The site on this nucleotidyltransferase from the Microgenomates group poses a problem of mixed chemistry. One helix displays greasy side chains alongside acidic ones, with a strand and polar loops nearby. A partner has to shield the hydrocarbon from water without stranding a charge or a hydrogen-bonding group in the process.

Target sequence: MIKSAENKLTLKKIRDIISKEKGVLSRKFGVTKLGIFGSYVFGDYKNDSDVDILVEYNKKLSLFDFVDAEEYLSKKIGKKVDLVSKNSLKKYIKSDILGSAIYV

Starting design, a 75-residue minibinder: MTLEEKIEAGENYIRRLKRLYELATTLWPEKTQLELAEEIKAKIKMFREEGDDVSLFLAAVSQEYLDMLEAFIAQ

The two are predicted to dock like this:
Amino acid sequence: MIKSAENKLTLKKIRDIISKEKGVLSRKFGVTKLGIFGSYVFGDYKNDSDVDILVEYNKKLSLFDFVDAEEYLSKKIGKKVDLVSKNSLKKYIKSDILGSAIYV
Amino acid sequence: MTLEEKIEAGENYIRRLKRLYELATTLWPEKTQLELAEEIKAKIKMFREEGDDVSLFLAAVSQEYLDMLEAFIAQ
């Protein structure tokens, strides 16, 4: 279907961008894992939908540094990124998000 | 650092502060809201120690957000 093909291309572009940035994310922010979840994985996004990204990191980040990482990814992807730390996930949906995320 | 560069850094800081306030008041639990309050207090101290006009302005903006955040937590 046209929607399904567009979804695959959009998700691939986002994954490719994040893949290219893994070195910077690791060095600047201590990021060890990144996963895409939410509407871009399920294909029910709009053009201006936020990109939901799950992260894990190996060093303590200040809350200001966390927002810096979010903004950095938003600039690279060209879409608003909602960055979610694994530790900040609310317990009632945590297993669904962890099981559905497409890791980069 | 030129005055223009310092102003731009301050605008970036304010944008980050606004985003943090949004997250704190819409998504984050009280524990994280309290952590944000402590980080804002540290920023205020840093800006006041720097003491130039831009830093003092940023301290004032930060204090305004801290007051709003603490009021939010207290309700």

Every structure and every change in binding described here comes from computer prediction, with nothing measured at the bench. Each variant is built on the current lead, the best design so far, and compared with it. The binder residues discussed all lie between positions 13 and 43, and the target residues from 60 onward.

## Lysine at 16, proline at 28

The first variant has lysine in place of Arg16 and proline in place of Trp28. Arg16, on the binder's first helix, lies against target Phe64 and Val67 and pairs with Asp68, while Trp28, in the following loop, rests on Leu63. Predicted affinity is compromised. No reliable pose emerges, so the new contacts are unknown. Lysine keeps the charge but lacks arginine's broad guanidinium group, and proline constrains the backbone; either could be responsible.

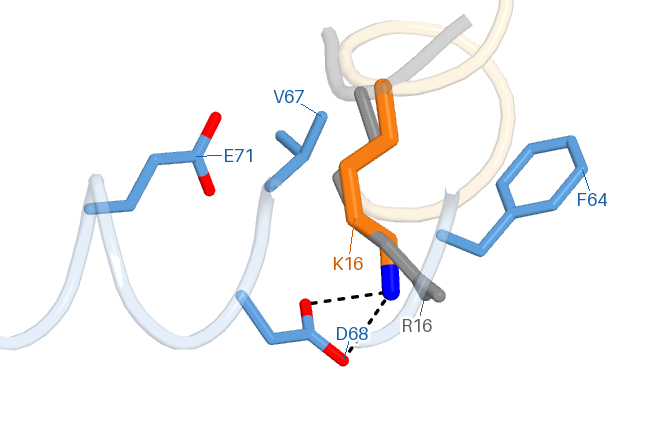
Lysine in place of Arg16 near target Phe64, Val67, Asp68 and Glu71, with the old side chain gray, the new one orange and the target blue. Here and below, any dashes link polar atoms that lie close in one sampled model; the text counts only contacts that most of the models share.

## Aspartate at 15, asparagine at 39

Here aspartate replaces Arg15, which forms a salt bridge with target Glu71, and asparagine replaces Glu39. That glutamate, on the second helix, touches target Ser62, Leu63 and Phe64 and hydrogen-bonds to the Leu63 backbone. Modelling suggests much poorer binding, and the binder cannot be placed with confidence. An acid facing Glu71 is a plausible liability, though the two mutations cannot be separated.

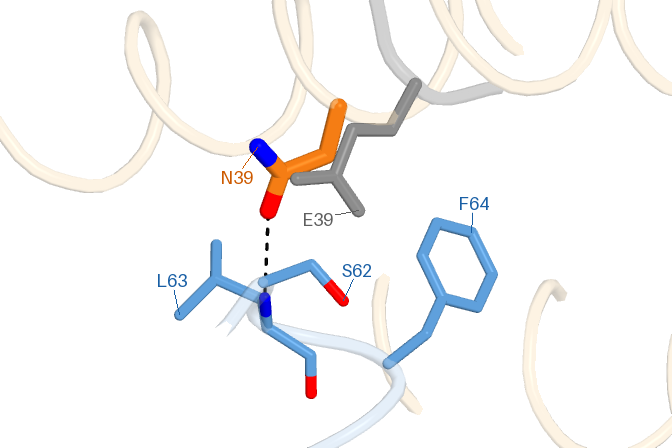
Asparagine in place of Glu39, with target Ser62, Leu63 and Phe64.

## Serine at 32, aspartate at 39

Serine in place of Thr32 removes a methyl group from a residue touching target Leu63, and aspartate in place of Glu39 shortens the side chain that reaches the Leu63 backbone. Predicted binding falls far below that of the current lead. With no dependable pose, one can only infer that trimming two neighbours of Leu63 together leaves it poorly held.

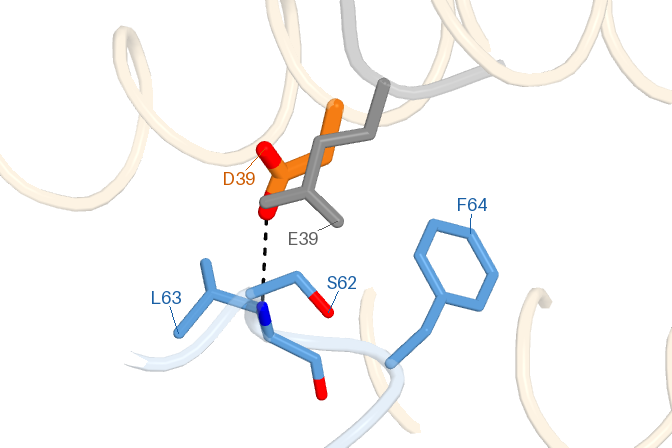
Aspartate in place of Glu39, beside target Ser62, Leu63 and Phe64.

## Isoleucine at 43

The sole mutation is isoleucine in place of Lys43, a second-helix residue that leans on target Phe64. This variant is expected to bind more loosely. Isoleucine still meets the ring, but the binder's Glu39 no longer does. A branched, rigid side chain may fit this edge of the interface less well than lysine's flexible chain.

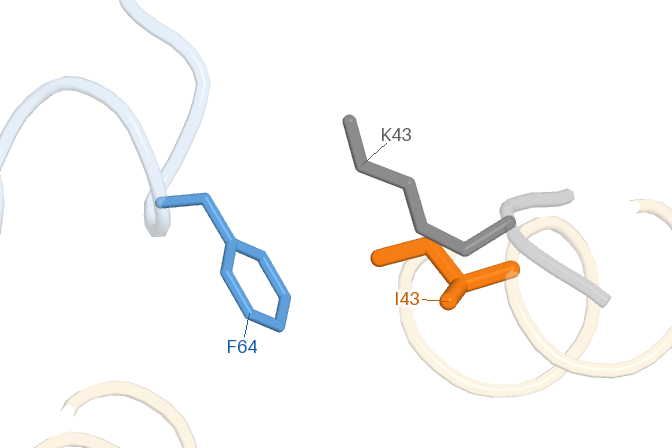
Isoleucine in place of Lys43, next to target Phe64.

## Alanine at 20, aspartate at 39

Alanine takes the place of Leu20, which sits on the first helix against target Leu63, Phe64 and Val67. Aspartate again replaces Glu39, the partner of Ser62, Leu63 and Phe64. It would seem from the prediction that affinity is higher, and this variant becomes the current lead.

Ala20 touches only Leu63 and Asp39 only Phe64, but other contacts appear: binder Trp28 reaches target Ser85, Glu35 pairs with Lys60, and Leu36 meets Phe64. Binder Arg19 also escapes the like charge of target Lys80. Smaller side chains may let the helices settle differently. Since Asp39 fared badly alongside Ser32, its effect evidently cannot be judged apart from its companions.

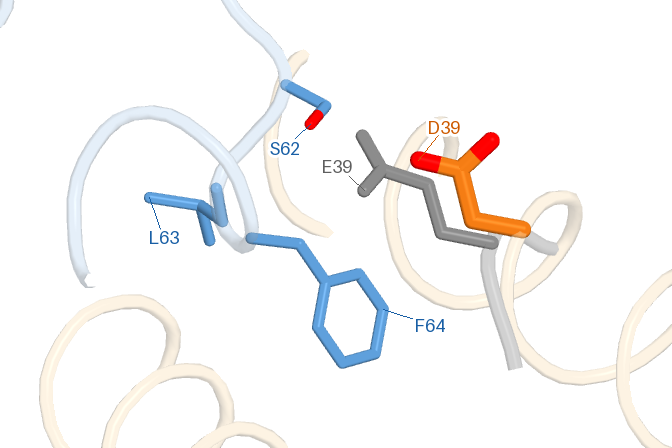
Aspartate in place of Glu39, shown with target Ser62, Leu63 and Phe64.

## Aspartate at 35, asparagine at 36

On the second helix, aspartate replaces Glu35, the partner of target Lys60, and asparagine replaces Leu36, which covers Leu63 and Phe64. Computed binding is far worse than that of the current lead. The binder shifts, Asp35 finds no lasting partner, and Asn36 only grazes Lys60 and Leu63. Binder Asp39 gains a hydrogen bond to target Ser62, but Ala20 and Trp28 both leave Leu63. A polar amide is probably poor cover for this greasy patch, and the lost ion pair may add to the cost.

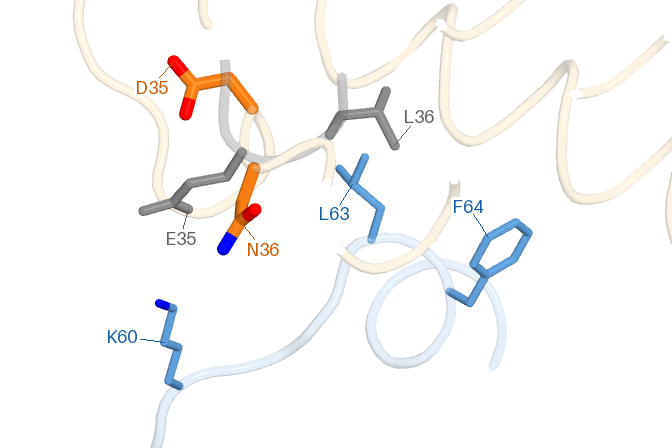
Asparagine in place of Leu36 and aspartate in place of Glu35, with target Lys60, Leu63 and Phe64.

## Methionine at 13, isoleucine at 16

This variant carries methionine in place of Tyr13, which lies against target Phe64, and isoleucine in place of Arg16, which touches Phe64 and Val67 and pairs with Asp68. Predicted affinity is severely compromised, and no trustworthy pose is found. Both newcomers are hydrophobic, but neither can supply an aromatic ring or a countercharge for Asp68, which may explain the loss.

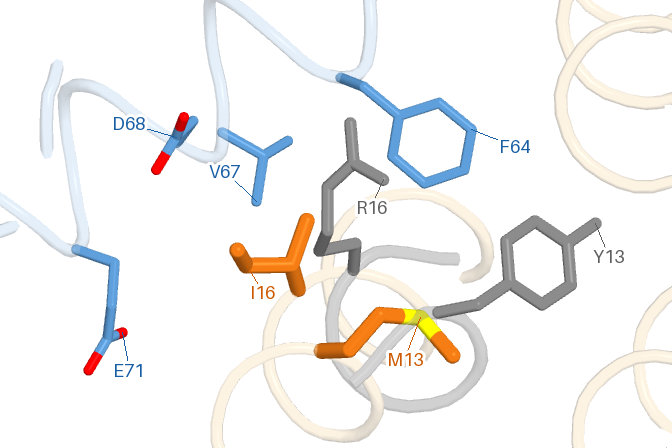
Isoleucine in place of Arg16 and methionine in place of Tyr13, with target Phe64, Val67, Asp68 and Glu71.

## Valine at 17, leucine at 24

Valine replaces Leu17, a neighbour of target Phe64, and leucine replaces Ala24, which just brushes Leu63. The calculation suggests much poorer binding and yields no convincing pose. Added bulk at 24 could crowd the interface or the binder's own helices, but there are no contacts to confirm it.

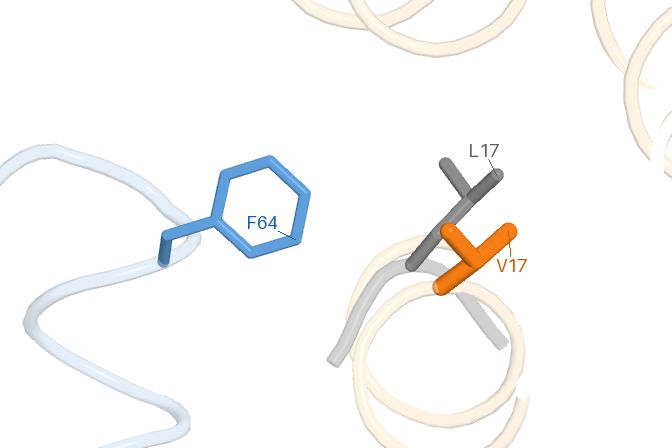
Valine in place of Leu17, beside target Phe64.

## Histidine at 23

Histidine goes in place of Leu23, which sits late in the first helix against target Leu63 and Phe66. Predicted binding is up, and the variant takes over as the current lead. His23 gives up Leu63, stays on Phe66 and adds a hydrogen bond to Glu70. The imidazole seems suited to this boundary, offering a flat ring to the phenylalanine and a polar nitrogen to the acid.

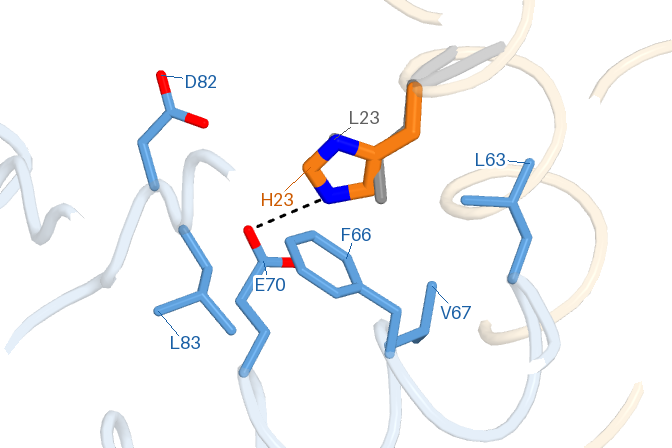
Histidine in place of Leu23, among target Leu63, Phe66, Val67, Glu70, Asp82 and Leu83.

## Tryptophan at 13, asparagine at 16

Tryptophan in place of Tyr13 enlarges the ring beside target Phe64, while asparagine replaces Arg16, the residue spanning Phe64, Val67 and Asp68. The variant is predicted to bind far more loosely, without a credible pose. Every replacement of Arg16 has now accompanied a loss, which suggests that its reach and charge matter, although it has never been changed alone.

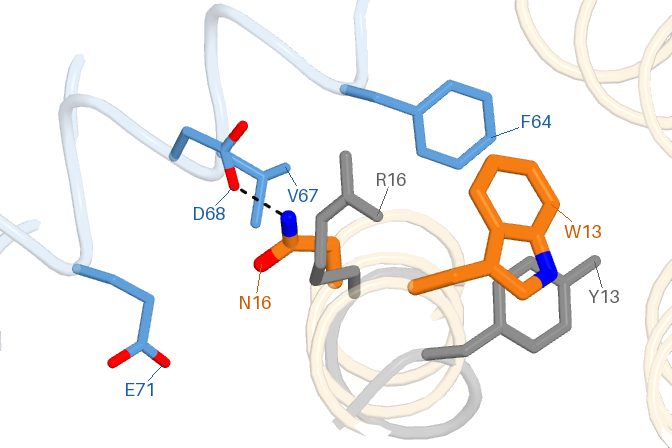
Asparagine in place of Arg16 and tryptophan in place of Tyr13, with target Phe64, Val67, Asp68 and Glu71.

## Arginine at 27, methionine at 28

In the binder's loop, arginine replaces Leu27, which touches target Val84, and methionine replaces Trp28, now in contact with Leu63, Phe66, Ser85 and Ser88. Modelled affinity appears higher, and both mutations pass into the current lead. Arg27 keeps Val84, forms a salt bridge with Asp82 and makes a backbone-to-backbone hydrogen bond with Lys90. Met28 retains the tryptophan's partners except Ser85. The new polar links are a likely source of the gain, though flexible methionine may help the loop make them.

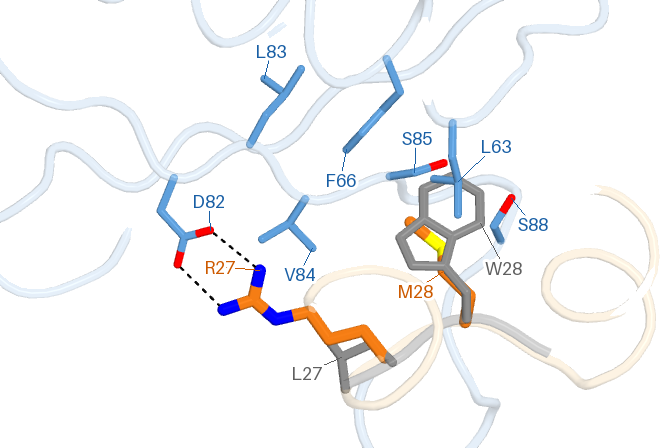
Methionine in place of Trp28 and arginine in place of Leu27, with target Leu63, Phe66, Asp82, Val84, Ser85 and Ser88.

## Phenylalanine at 17

Phenylalanine in place of Leu17 puts a ring where leucine meets target Phe64. Predicted binding is worse than that of the current lead. Phe17 still touches Phe64, so the contacts do not explain the decline; the ring may simply be too bulky.

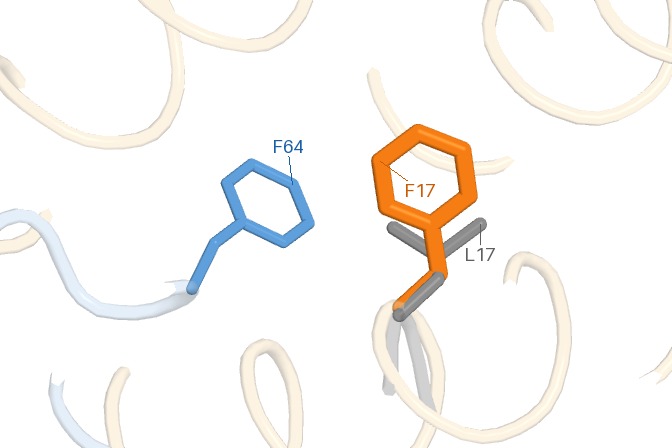
Phenylalanine in place of Leu17, next to target Phe64.

## Tyrosine at 27, asparagine at 39

Tyrosine replaces Arg27, which engages target Asp82, Val84 and the Lys90 backbone, and asparagine replaces Asp39, which rests on Phe64. Expected affinity is heavily compromised. Tyr27 touches Val84 and hydrogen-bonds to Asp82, but the salt bridge and backbone link are gone. Asn39 only skims Ser62 and Phe64, while binder His23 comes closer against Glu70. A neutral hydroxyl may be a weak substitute for the ion pair, though Asn39 could share the blame.

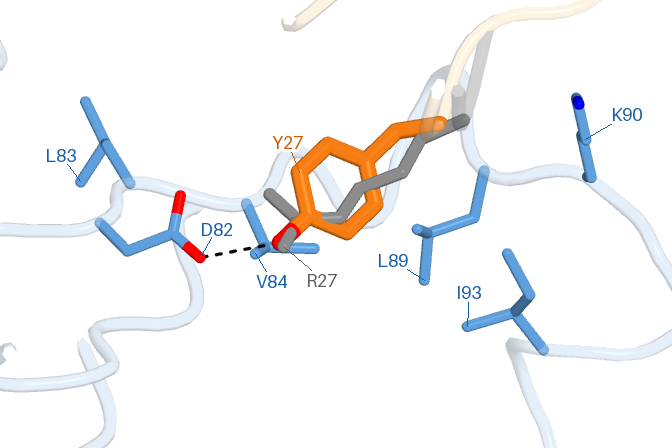
Tyrosine in place of Arg27, near target Asp82, Leu83, Val84, Leu89, Lys90 and Ile93.

## Isoleucine at 17

Isoleucine in place of Leu17 changes the branching, but not the size, of this neighbour of target Phe64. The prediction suggests essentially unchanged binding, and the current lead stands. Ile17 keeps the Phe64 contact. The salt bridge from binder Arg15 to target Glu71 disappears at no evident cost, hinting that it contributes little.

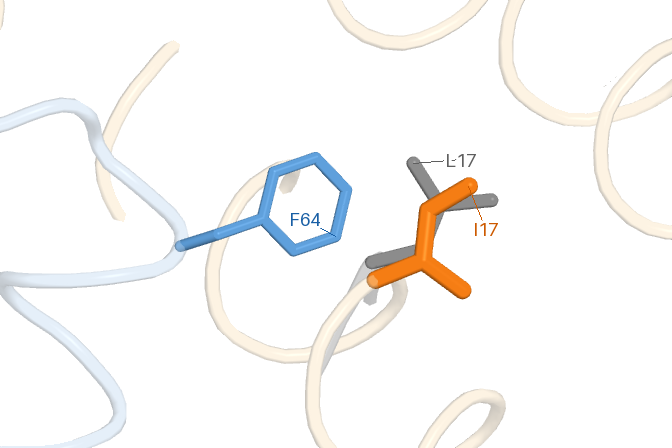
Isoleucine in place of Leu17, beside target Phe64.

## Isoleucine at 17, asparagine at 29

Isoleucine again replaces Leu17 beside target Phe64, now with asparagine in place of Pro29, a loop residue touching Ser88. Computed binding is up, and the pair is carried into the current lead. Ile17 stays on Phe64. Asn29 hydrogen-bonds to the Ser88 backbone through both its main chain and its side chain, and binder Thr32 now touches and hydrogen-bonds to Ser88 too. Because Ile17 alone made little difference, the gain probably comes from Asn29, which has the backbone NH that proline lacks.

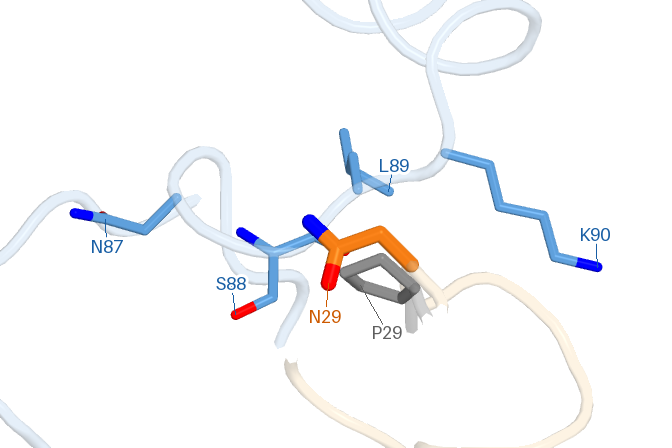
Asparagine in place of Pro29, with target Asn87, Ser88, Leu89 and Lys90.

## Aspartate at 19, tryptophan at 27

Aspartate replaces Arg19, which lies on target Val67 and pairs with Glu70 and Asp82. Tryptophan replaces Arg27, the partner of Asp82, Val84, Leu89 and the Lys90 backbone. This variant is expected to bind much more loosely. Asp19 keeps Val67 but brings a like charge close to Glu70. Trp27 retains the backbone bond and spreads over Phe66, Val84, Ser85, Ser88 and Leu89. Elsewhere, binder Asn29 gains a hydrogen bond to the Asn87 backbone and Leu36 loses Phe64. The extra packing apparently cannot repay the repulsion and the loss of both arginines at Asp82.

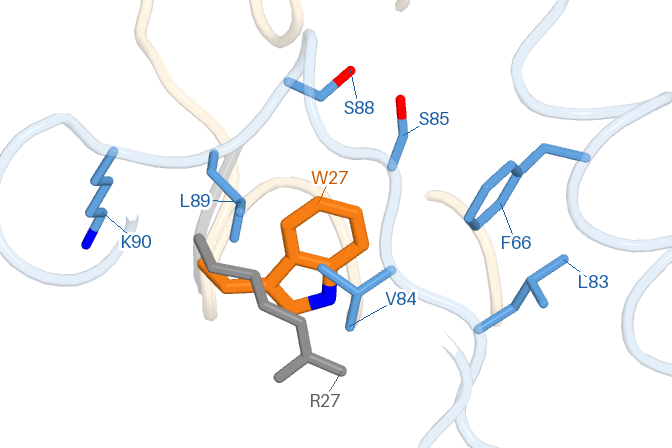
Tryptophan in place of Arg27, with target Phe66, Val84, Ser85, Ser88, Leu89 and Lys90.

## Tyrosine at 15, alanine at 17

Tyrosine replaces Arg15, paired with target Glu71 in the current lead, and alanine replaces Ile17 beside Phe64. Predicted affinity seems to stay about where it was, so neither mutation is kept. Tyr15 lies against Glu71 and hydrogen-bonds to it, and Ala17 still touches Phe64. Unless the two effects cancel, position 15 needs no charge and position 17 little bulk.

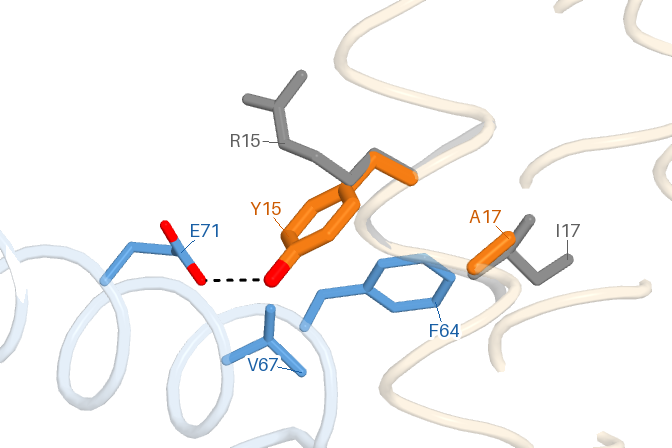
Tyrosine in place of Arg15 and alanine in place of Ile17, with target Phe64, Val67 and Glu71.

## What the site asks of a binder

The best design carries Ile17, Ala20, His23, Arg27, Met28, Asn29 and Asp39. Its modelled interface is confident, and its predicted binding is far better than that of the starting design.

Final sequence: MTLEEKIEAGENYIRRIKRAYEHATTRMNEKTQLELAEDIKAKIKMFREEGDDVSLFLAAVSQEYLDMLEAFIAQ

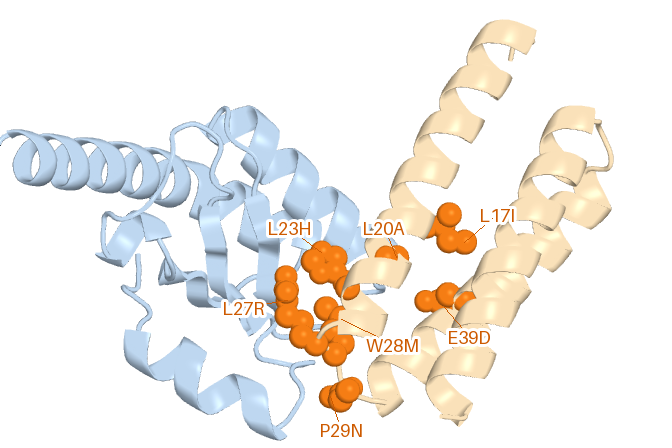
The final complex, with the target pale blue, the binder pale orange and the side chains that differ from the start as orange spheres.

The predictions favor close but uncrowded cover for target Leu63 and Phe64. Binder Tyr13, Met28, Thr32 and Leu36 provide much of it, with a small residue at 20, an aliphatic one at 17, and Asp39 and Lys43 at the edge. Around this patch they favor arginines at 16, 19 and 27, whose stems lie on hydrocarbon while their tips reach target Asp68, Glu70 and Asp82. Histidine at 23 serves both Phe66 and Glu70, and position 15 appears to accept either arginine or tyrosine opposite Glu71. The binder's loop does best when it hydrogen-bonds to the backbone of target Ser88 and Lys90, with asparagine at 29.

Single mutations argue against phenylalanine at 17 and isoleucine at 43. Paired mutations, whose effects are less certain, argue against acids at 15 or 19, replacing Arg16, an aromatic ring at 27, added bulk at 24, and asparagine at 36 or 39.